Designing a minibinder against succinate dehydrogenase assembly factor 1

The starting design is a 67-residue helical minibinder that lays its second and third helices against helices of its target, mitochondrial succinate dehydrogenase assembly factor 1 from Cutaneotrichosporon. Every structure and binding outcome here comes from computation, not experiment.

Target sequence: MARTGLQKEVIELYRQGVRNAMSKAPDQRQAFLIHLRYNFHHPPLTSRDFTAVEFQIRKFRRTLEMLSQPSTQRIGLSQDMRDWWANEVERAHARATITEMKKAKAASS

Starting design: MKKLSKKELIKLIEKQIKEYLKENGIDDFSEEDIKEIAEFLAEQVIENGSPNVFFAKSLVEIFFELP

Folding the sequences together gives this model.
Amino acid sequence: MARTGLQKEVIELYRQGVRNAMSKAPDQRQAFLIHLRYNFHHPPLTSRDFTAVEFQIRKFRRTLEMLSQPSTQRIGLSQDMRDWWANEVERAHARATITEMKKAKAASS
Amino acid sequence: MKKLSKKELIKLIEKQIKEYLKENGIDDFSEEDIKEIAEFLAEQVIENGSPNVFFAKSLVEIFFELP
Repeated sequence: MARTGLQKEVIELYRQGVRNAMSKAPDQRQAFLIHLRYNFHHPPLTSRDFTAVEFQIRKFRRTLEMLSQPSTQRIGLSQDMRDWWANEVERAHARATITEMKKAKAASS
Repeated sequence: MKKLSKKELIKLIEKQIKEYLKENGIDDFSEEDIKEIAEFLAEQVIENGSPNVFFAKSLVEIFFELP
């Protein structure tokens, strides 16, 4: 039984993208990581359309090659990318706050 | 929950990353990658004013959520 090669390919590309982002100056790491994650989630990939997934993987691979060039040491984020990441961080924070409140309520019963 | 120092956050996040990767069968990240990612995520936790276990865990899950 074969596991999907697409899943493994996505993971490998993400690792390469993270390593590339971490190679940048400290003040640029966040920008590259946000850019990386935004491109992984937009447009959303679905497992049912393998042709679309393969196309997105090839597109992402080309983007990563561009970002990995030695001349590419700084990147600008669009407002959509900044807003998206801020929303993801806020959602994680809100979930954590809710969990803390639930544990505090249970402890005071 | 007691607030964690940055060093404590980094160690916690390293552990959470290793657990997440192991549970999901992901073995492409080195120990050095994990340490660097943990440092980045710890900074995100601190900058957002909520250095606690639940927020750190949520960020690890989000960081490794892939399509």

The binder's second helix runs past target Val18, Met22 and Leu33, while its third follows the target helix bearing Ala92 and Ala96. Binder loops flank target Ile11 and Tyr14, and the backbone near the binder's tail hydrogen-bonds to target Tyr14, Arg37 and His41. Each trial makes replacements in the best design so far.

Trial 1 changes Glu36 to Phe and Ser58 to Phe, which presumably makes the binder superior to the starting design. Where glutamate meets only target Met22, Phe36 also reaches Val18, Ala21, Arg29 and Leu33. Phe58 extends from target Ala92 to Arg95 and Ala96. Both rings plausibly help by covering nonpolar surface, though their effects cannot be separated. Both are kept.

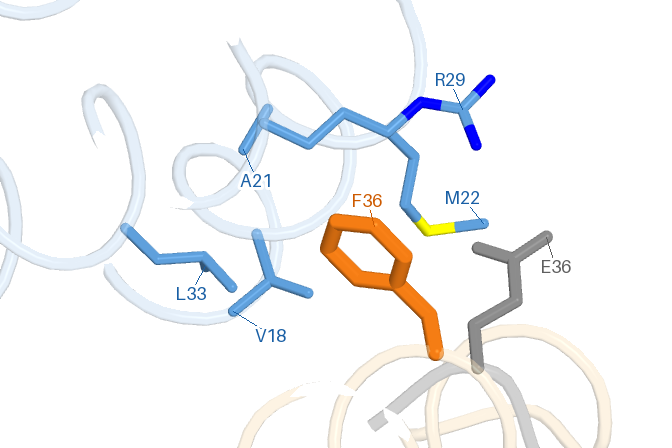
Glu36 to Phe, with the old side chain gray, the new one orange, and target Val18, Ala21, Met22, Arg29 and Leu33 blue. Dashes in these pictures mark polar contacts in a single prediction; the text follows the consensus of the predictions, so the two can differ.

Trial 2 brings Asp33 to Asn and Phe64 to Tyr; the binder is now predicted to bind far less readily. Position 33 shifts from target Arg19 to Val18, while binder Phe36 and Phe63 lose Val18. Position 64 stays peripheral, grazing target Arg37 instead of Tyr14. Disturbed packing around target Val18 may contribute, and the pair is dropped.

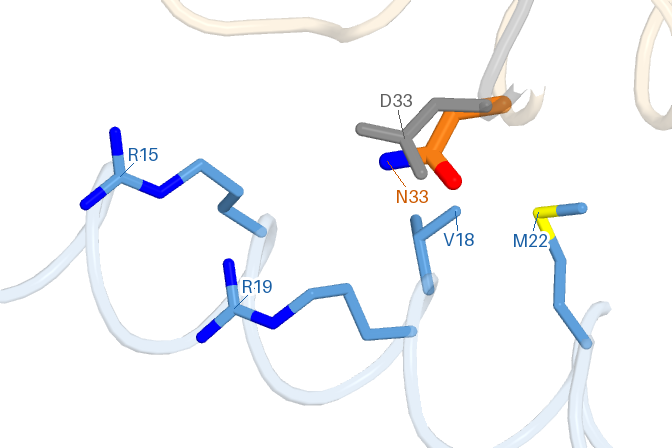
Asp33 to Asn beside target Arg15, Val18, Arg19 and Met22.

In trial 3, Phe40 to Thr with Phe54 to Lys is expected to leave the binder less able to bind. Binder Phe40 spans target Gln30, Leu33, Ile34 and Trp85, whereas threonine reaches only Leu33 and seems too small for the site. Lys54 retains target Ala96 and Thr99 but loses Glu100 and Lys103. Both phenylalanines stay.

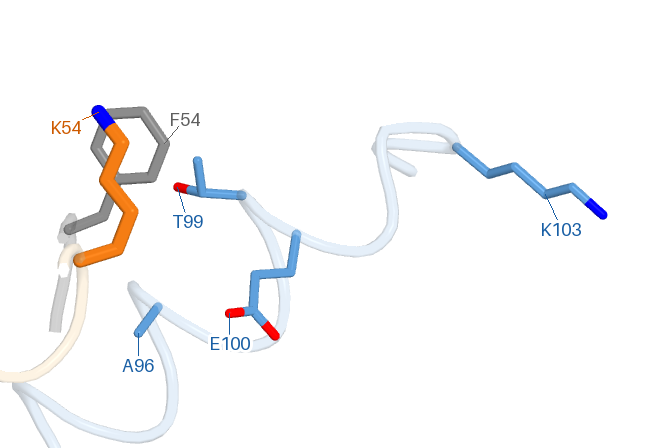
Phe54 to Lys beside target Ala96, Thr99, Glu100 and Lys103.

Carrying Asn48 to Tyr and Leu59 to Met, the trial 4 design is predicted to be a stronger binder than the best design so far. Tyr48 keeps target Val89 and adds packing and hydrogen bonds with Glu90 and His93. Met59 keeps target Val89 and Ala92 and also reaches Trp85. Longer reach appears to suit this helix, and both replacements carry forward.

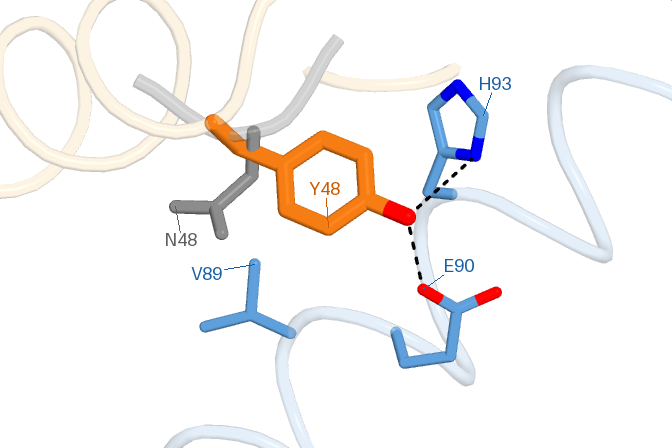
Asn48 to Tyr beside target Val89, Glu90 and His93.

In terms of predicted binding, trial 5, Phe29 to Tyr and Asn52 to Trp, makes the binder far inferior. Beforehand, Phe29 rests against target Arg15 and Asn52 hydrogen-bonds to target Glu100. The variant cannot be placed reliably on the target, so there are no new contacts to explain the result. Neither replacement is kept.

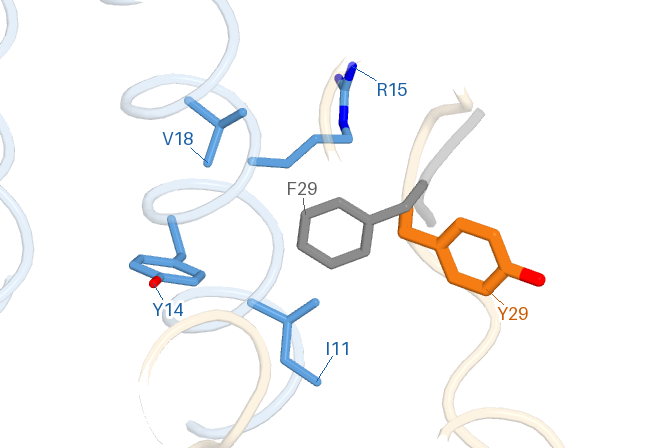
Phe29 to Tyr, laid onto the earlier design's pose, near target Ile11, Tyr14, Arg15 and Val18.

Trial 6 brings Phe58 to Asn and Leu66 to Tyr; the modelled binder now binds less readily. Asn58 hydrogen-bonds to target Arg95 and the Ala92 backbone but loses Ala96. Tyr66 leaves target Ile11 and Tyr14 for His41, Leu45 and a hydrogen bond to the target's Phe40 backbone. The new bonds apparently do not repay the lost nonpolar contact, and the pair is dropped.

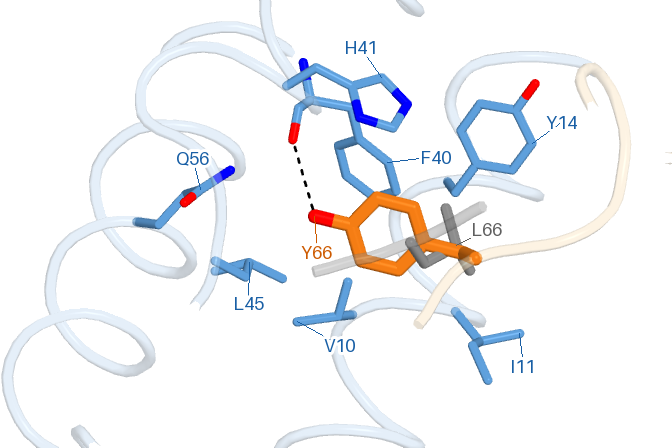
Leu66 to Tyr among target Val10, Ile11, Tyr14, Phe40, His41 and Leu45.

In trial 7, Phe40 to Val with Phe63 to Trp is expected to leave the binder much less able to bind. Val40 loses target Ile34 and Trp85. Trp63 preserves the backbone hydrogen bonds, but its packing moves from target Tyr14 and Val18 to Leu33 and Trp85, and binder Gln44 and Met59 lose Trp85. One site may be underfilled and its neighbor crowded. Neither replacement stays.

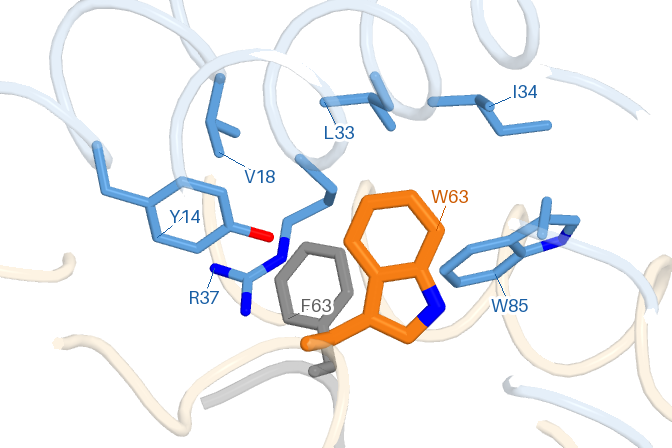
Phe63 to Trp among target Tyr14, Val18, Leu33, Arg37 and Trp85.

Carrying Ile26 to Leu and Asn52 to His, the trial 8 design is predicted to bind about as well as the best design so far. Leucine meets target Ile11 as isoleucine does. His52 gives up the hydrogen bond to target Glu100, while others form to target Arg15 and His93, perhaps compensating. The pair is not adopted.

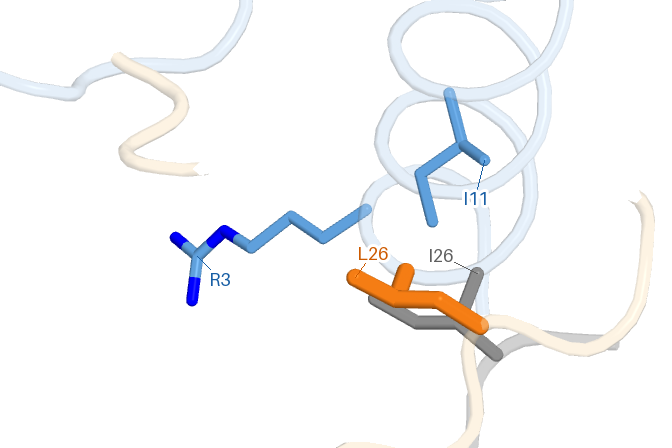
Ile26 to Leu beside target Arg3 and Ile11.

Trial 9 changes Asp27 to Glu, Ser30 to Thr, Glu32 to Ala and Phe40 to Leu, making the binder inferior in computed binding. Position 27 has no lasting contact either way, Thr30 loses a hydrogen bond to target Arg19, and Ala32 withdraws from target Met22. Leu40 meets target Arg29 and Leu33 but loses Gln30, Ile34 and Trp85, again suggesting that the ring's span matters. All are discarded.

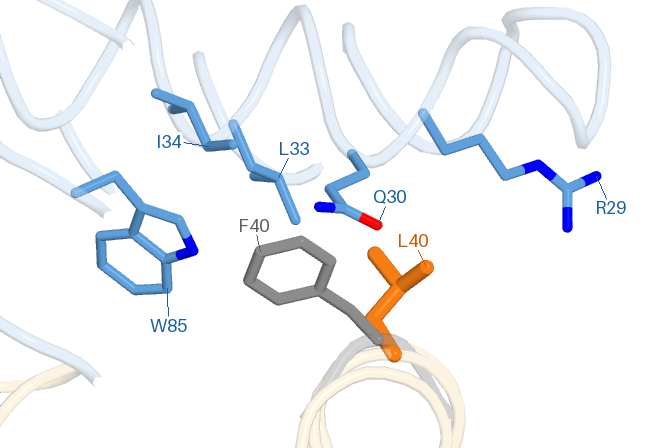
Phe40 to Leu among target Arg29, Gln30, Leu33, Ile34 and Trp85.

Trial 10 brings Phe55 to Leu and Ile62 to Leu; the binder is now predicted to bind less readily. Leu55 loses target Val89, and Leu62 loses target Ala92 while keeping its backbone bond to Arg37. Both positions remain hydrophobic, so shape probably matters here too. The earlier residues stay.

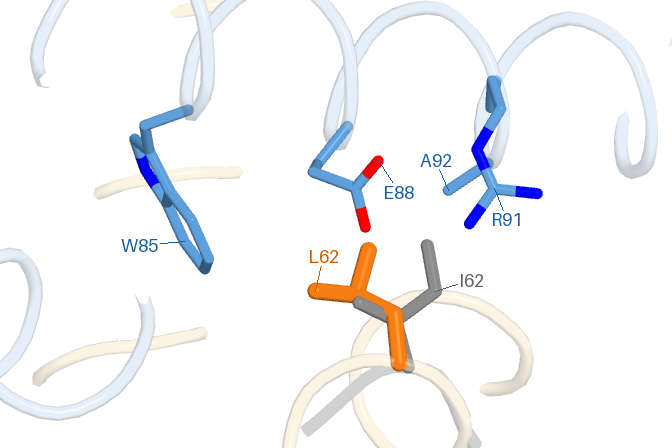
Ile62 to Leu beside target Trp85, Glu88, Arg91 and Ala92.

In trial 11, Glu65 to Gln with Pro67 to Ser is expected to leave the binder better able to bind. Glu65 sits near the likewise negative target Glu88. Neutral glutamine keeps the backbone bond to target Arg37 and rests against His41 instead of bonding to it. Ser67 gives up target Val10 and Phe40, and binder Tyr48 loses its hydrogen bonds. Relief of repulsion plausibly outweighs these losses, and both replacements carry forward.

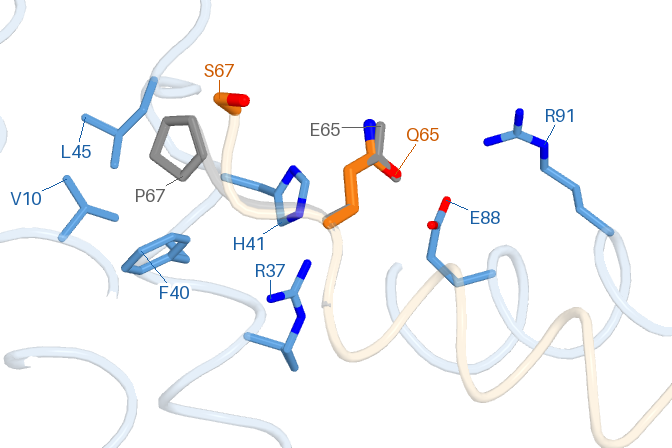
Glu65 to Gln and Pro67 to Ser near target Val10, Arg37, Phe40, His41, Leu45 and Glu88.

Carrying Phe36 to Glu, Phe54 to Tyr, Met59 to Leu and Gln65 to Glu, the trial 12 design is predicted to be a far weaker binder. Tyr54 matches phenylalanine's contacts, but Glu36 retains only target Met22, Leu59 loses target Trp85, and Glu65 again approaches target Glu88. These returns to starting residues are the likelier cause, and nothing is kept.

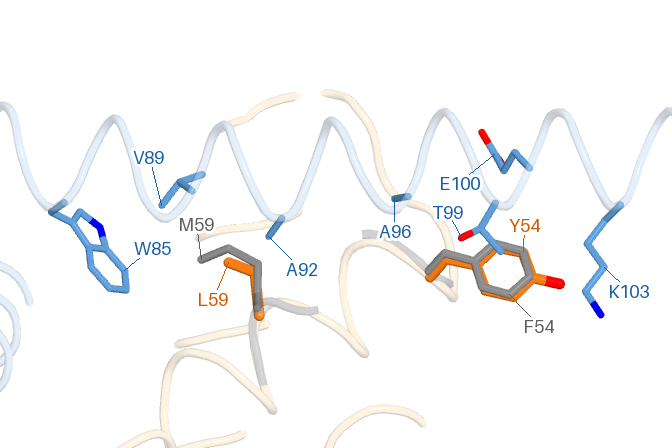
Phe54 to Tyr and Met59 to Leu along target Trp85, Val89, Ala92, Ala96 and Glu100.

In terms of predicted binding, trial 13, Glu32 to Lys and Phe54 to Leu, puts the binder on par with the best design so far. Position 32 only brushes target Met22 with either charge. Leu54 holds target Ala96 and Thr99 but loses Glu100 and Lys103, suggesting that those outer contacts matter little. Neither replacement is adopted.

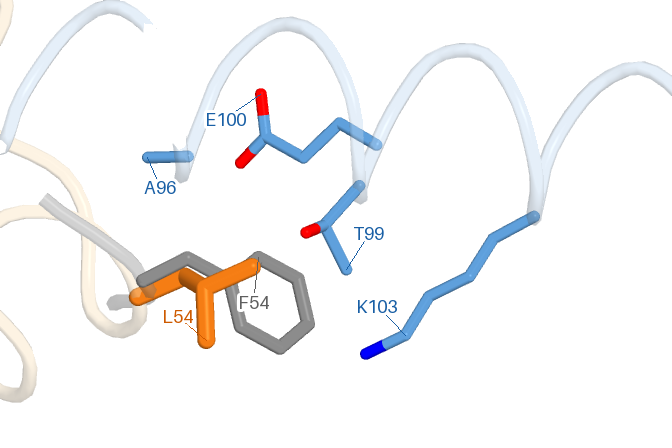
Phe54 to Leu beside target Ala96, Thr99, Glu100 and Lys103.

Trial 14 brings Val53 to Glu and Phe54 to Leu; the modelled binder binds much as before. Neither residue at 53 engages the target steadily, and Leu54 again covers just target Ala96 and Thr99. Binder Tyr48 regains its hydrogen bonds without evident net benefit. The best design so far is unchanged.

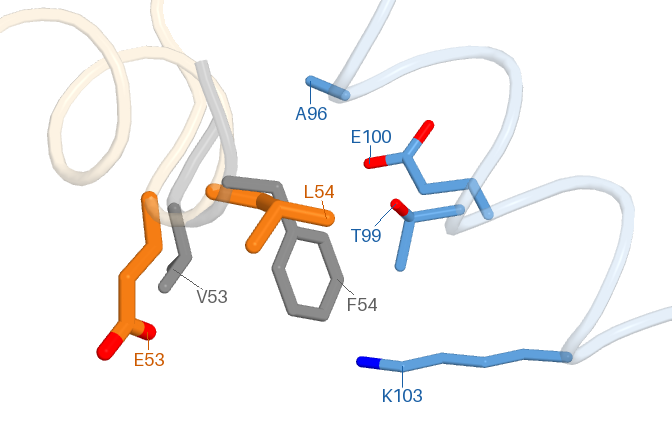
Phe54 to Leu and Val53 to Glu, with target Ala96, Thr99, Glu100 and Lys103.

In trial 15, the combination of Glu32 to Lys, Asp33 to Leu, Glu43 to Ser and Val53 to Glu is expected to leave the binder better able to bind. Binder Leu33 trades a salt bridge with target Arg19 for packing across Val18, Arg19 and Met22. Ser43 loses a hydrogen bond to target Gln30, while Lys32 and Glu53 remain peripheral. The leucine is the likeliest contributor, though it is not tested alone. All four carry forward.

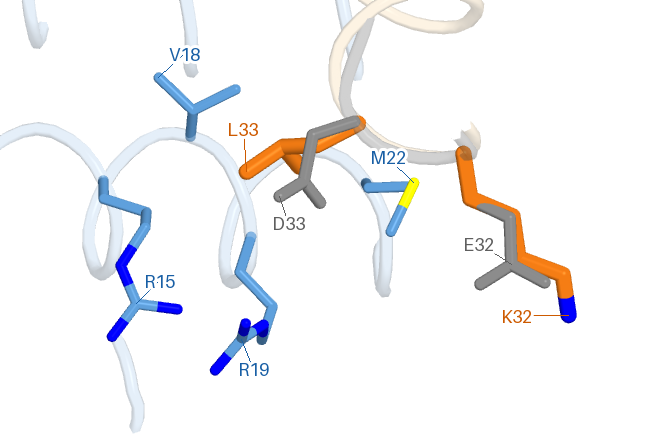
Asp33 to Leu and Glu32 to Lys beside target Arg15, Val18, Arg19 and Met22.

Carrying Asp28 to Glu, Phe40 to Asn, Tyr48 to Asn and Met59 to Trp, the trial 16 design is predicted to be a far weaker binder. Asn40 abandons the ring's whole site for target Met22, Asn48 has only a backbone bond to target His93, and Trp59 loses target Ala92. A new salt bridge from Glu28 to target Arg3 apparently cannot offset so much lost packing. All are discarded.

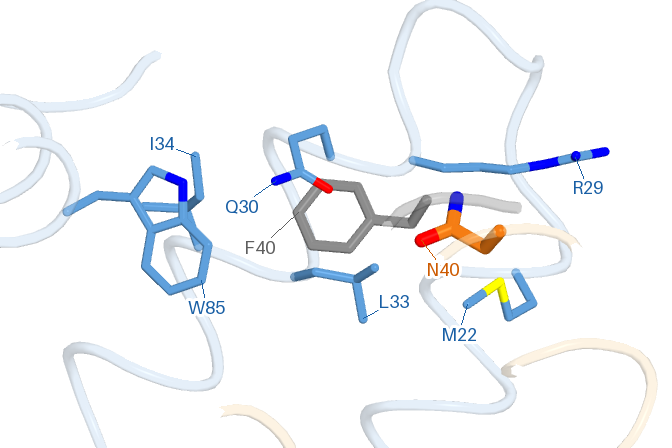
Phe40 to Asn among target Met22, Gln30, Leu33, Ile34 and Trp85.

Trial 17 changes Ile26 to Val and Phe58 to Val, making the binder far inferior in computed binding. Ile26 meets target Ile11, and Phe58 covers target Ala92, Arg95 and Ala96. The valines may offer too little surface, but the variant's position is too uncertain for contacts to show this. Neither is kept.

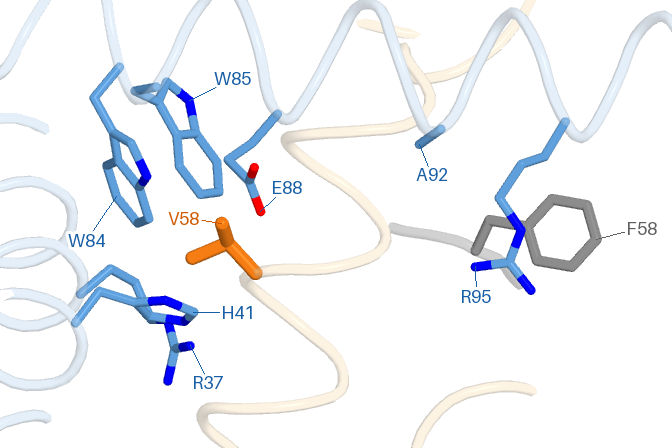
Phe58 to Val, laid onto the earlier design's pose, near target Trp85, Glu88, Ala92 and Arg95.

Trial 18 brings Leu33 to Asn and Phe36 to Ala; the binder is now predicted to bind far less readily. Asn33 merely grazes target Arg19 and Met22, and Ala36 retains only Met22. Binder Phe63 also loses packing against target Tyr14 and Arg37. Uncovering the patch around target Val18 is a likely cause, and the pair is dropped.

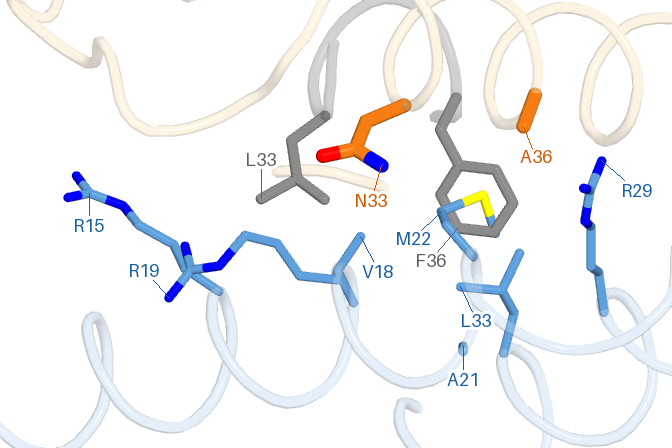
Phe36 to Ala and Leu33 to Asn near target Val18, Arg19, Ala21, Met22 and Arg29.

The best design overall comes from trial 15, with a confidently modelled interface and far better predicted binding than the start. It carries Glu32 to Lys, Asp33 to Leu, Glu36 to Phe, Glu43 to Ser, Asn48 to Tyr, Val53 to Glu, Ser58 to Phe, Leu59 to Met, Glu65 to Gln and Pro67 to Ser.

Final design: MKKLSKKELIKLIEKQIKEYLKENGIDDFSEKLIKFIAEFLASQVIEYGSPNEFFAKFMVEIFFQLS

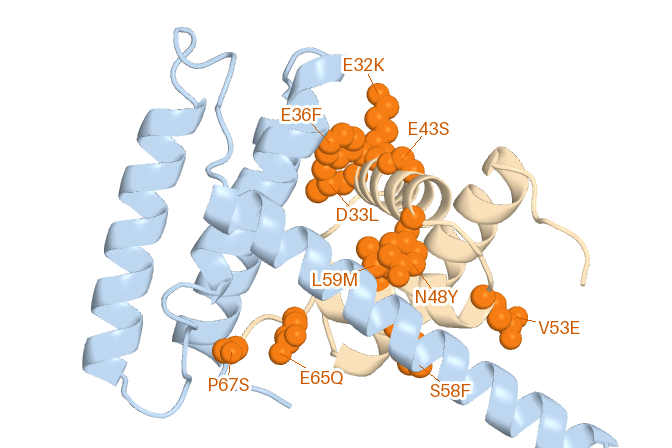
The final complex, with the target pale blue, the binder pale orange and side chains that differ from the start as orange spheres.

The predictions favor broad, closely fitted hydrophobic coverage of this target. On the binder's second helix, that means leucine at 33 and phenylalanine at 36 over target Val18 and Met22, phenylalanine at 40 reaching target Ile34 and Trp85, and tyrosine at 48 against target Val89 and His93. On the third, Phe55, Phe58, Met59 and Ile62 cover the target from Trp85 to Ala96, while Phe63 fits against target Tyr14 and Val18. Near the tail, the predictions favor backbone hydrogen bonds to target Arg37 and a neutral residue at 65 beside target Glu88, with leucine at 66 against target Ile11 and Tyr14. Binder positions 32, 53 and 54 appear more tolerant.

The predictions disfavor small or polar substitutes for the rings at 36, 40 and 58, tryptophan at 59 or 63, a negative charge at 65, and hydrogen bonds gained at the cost of packing. Because the replacements come in groups, each preference at a single position remains an inference.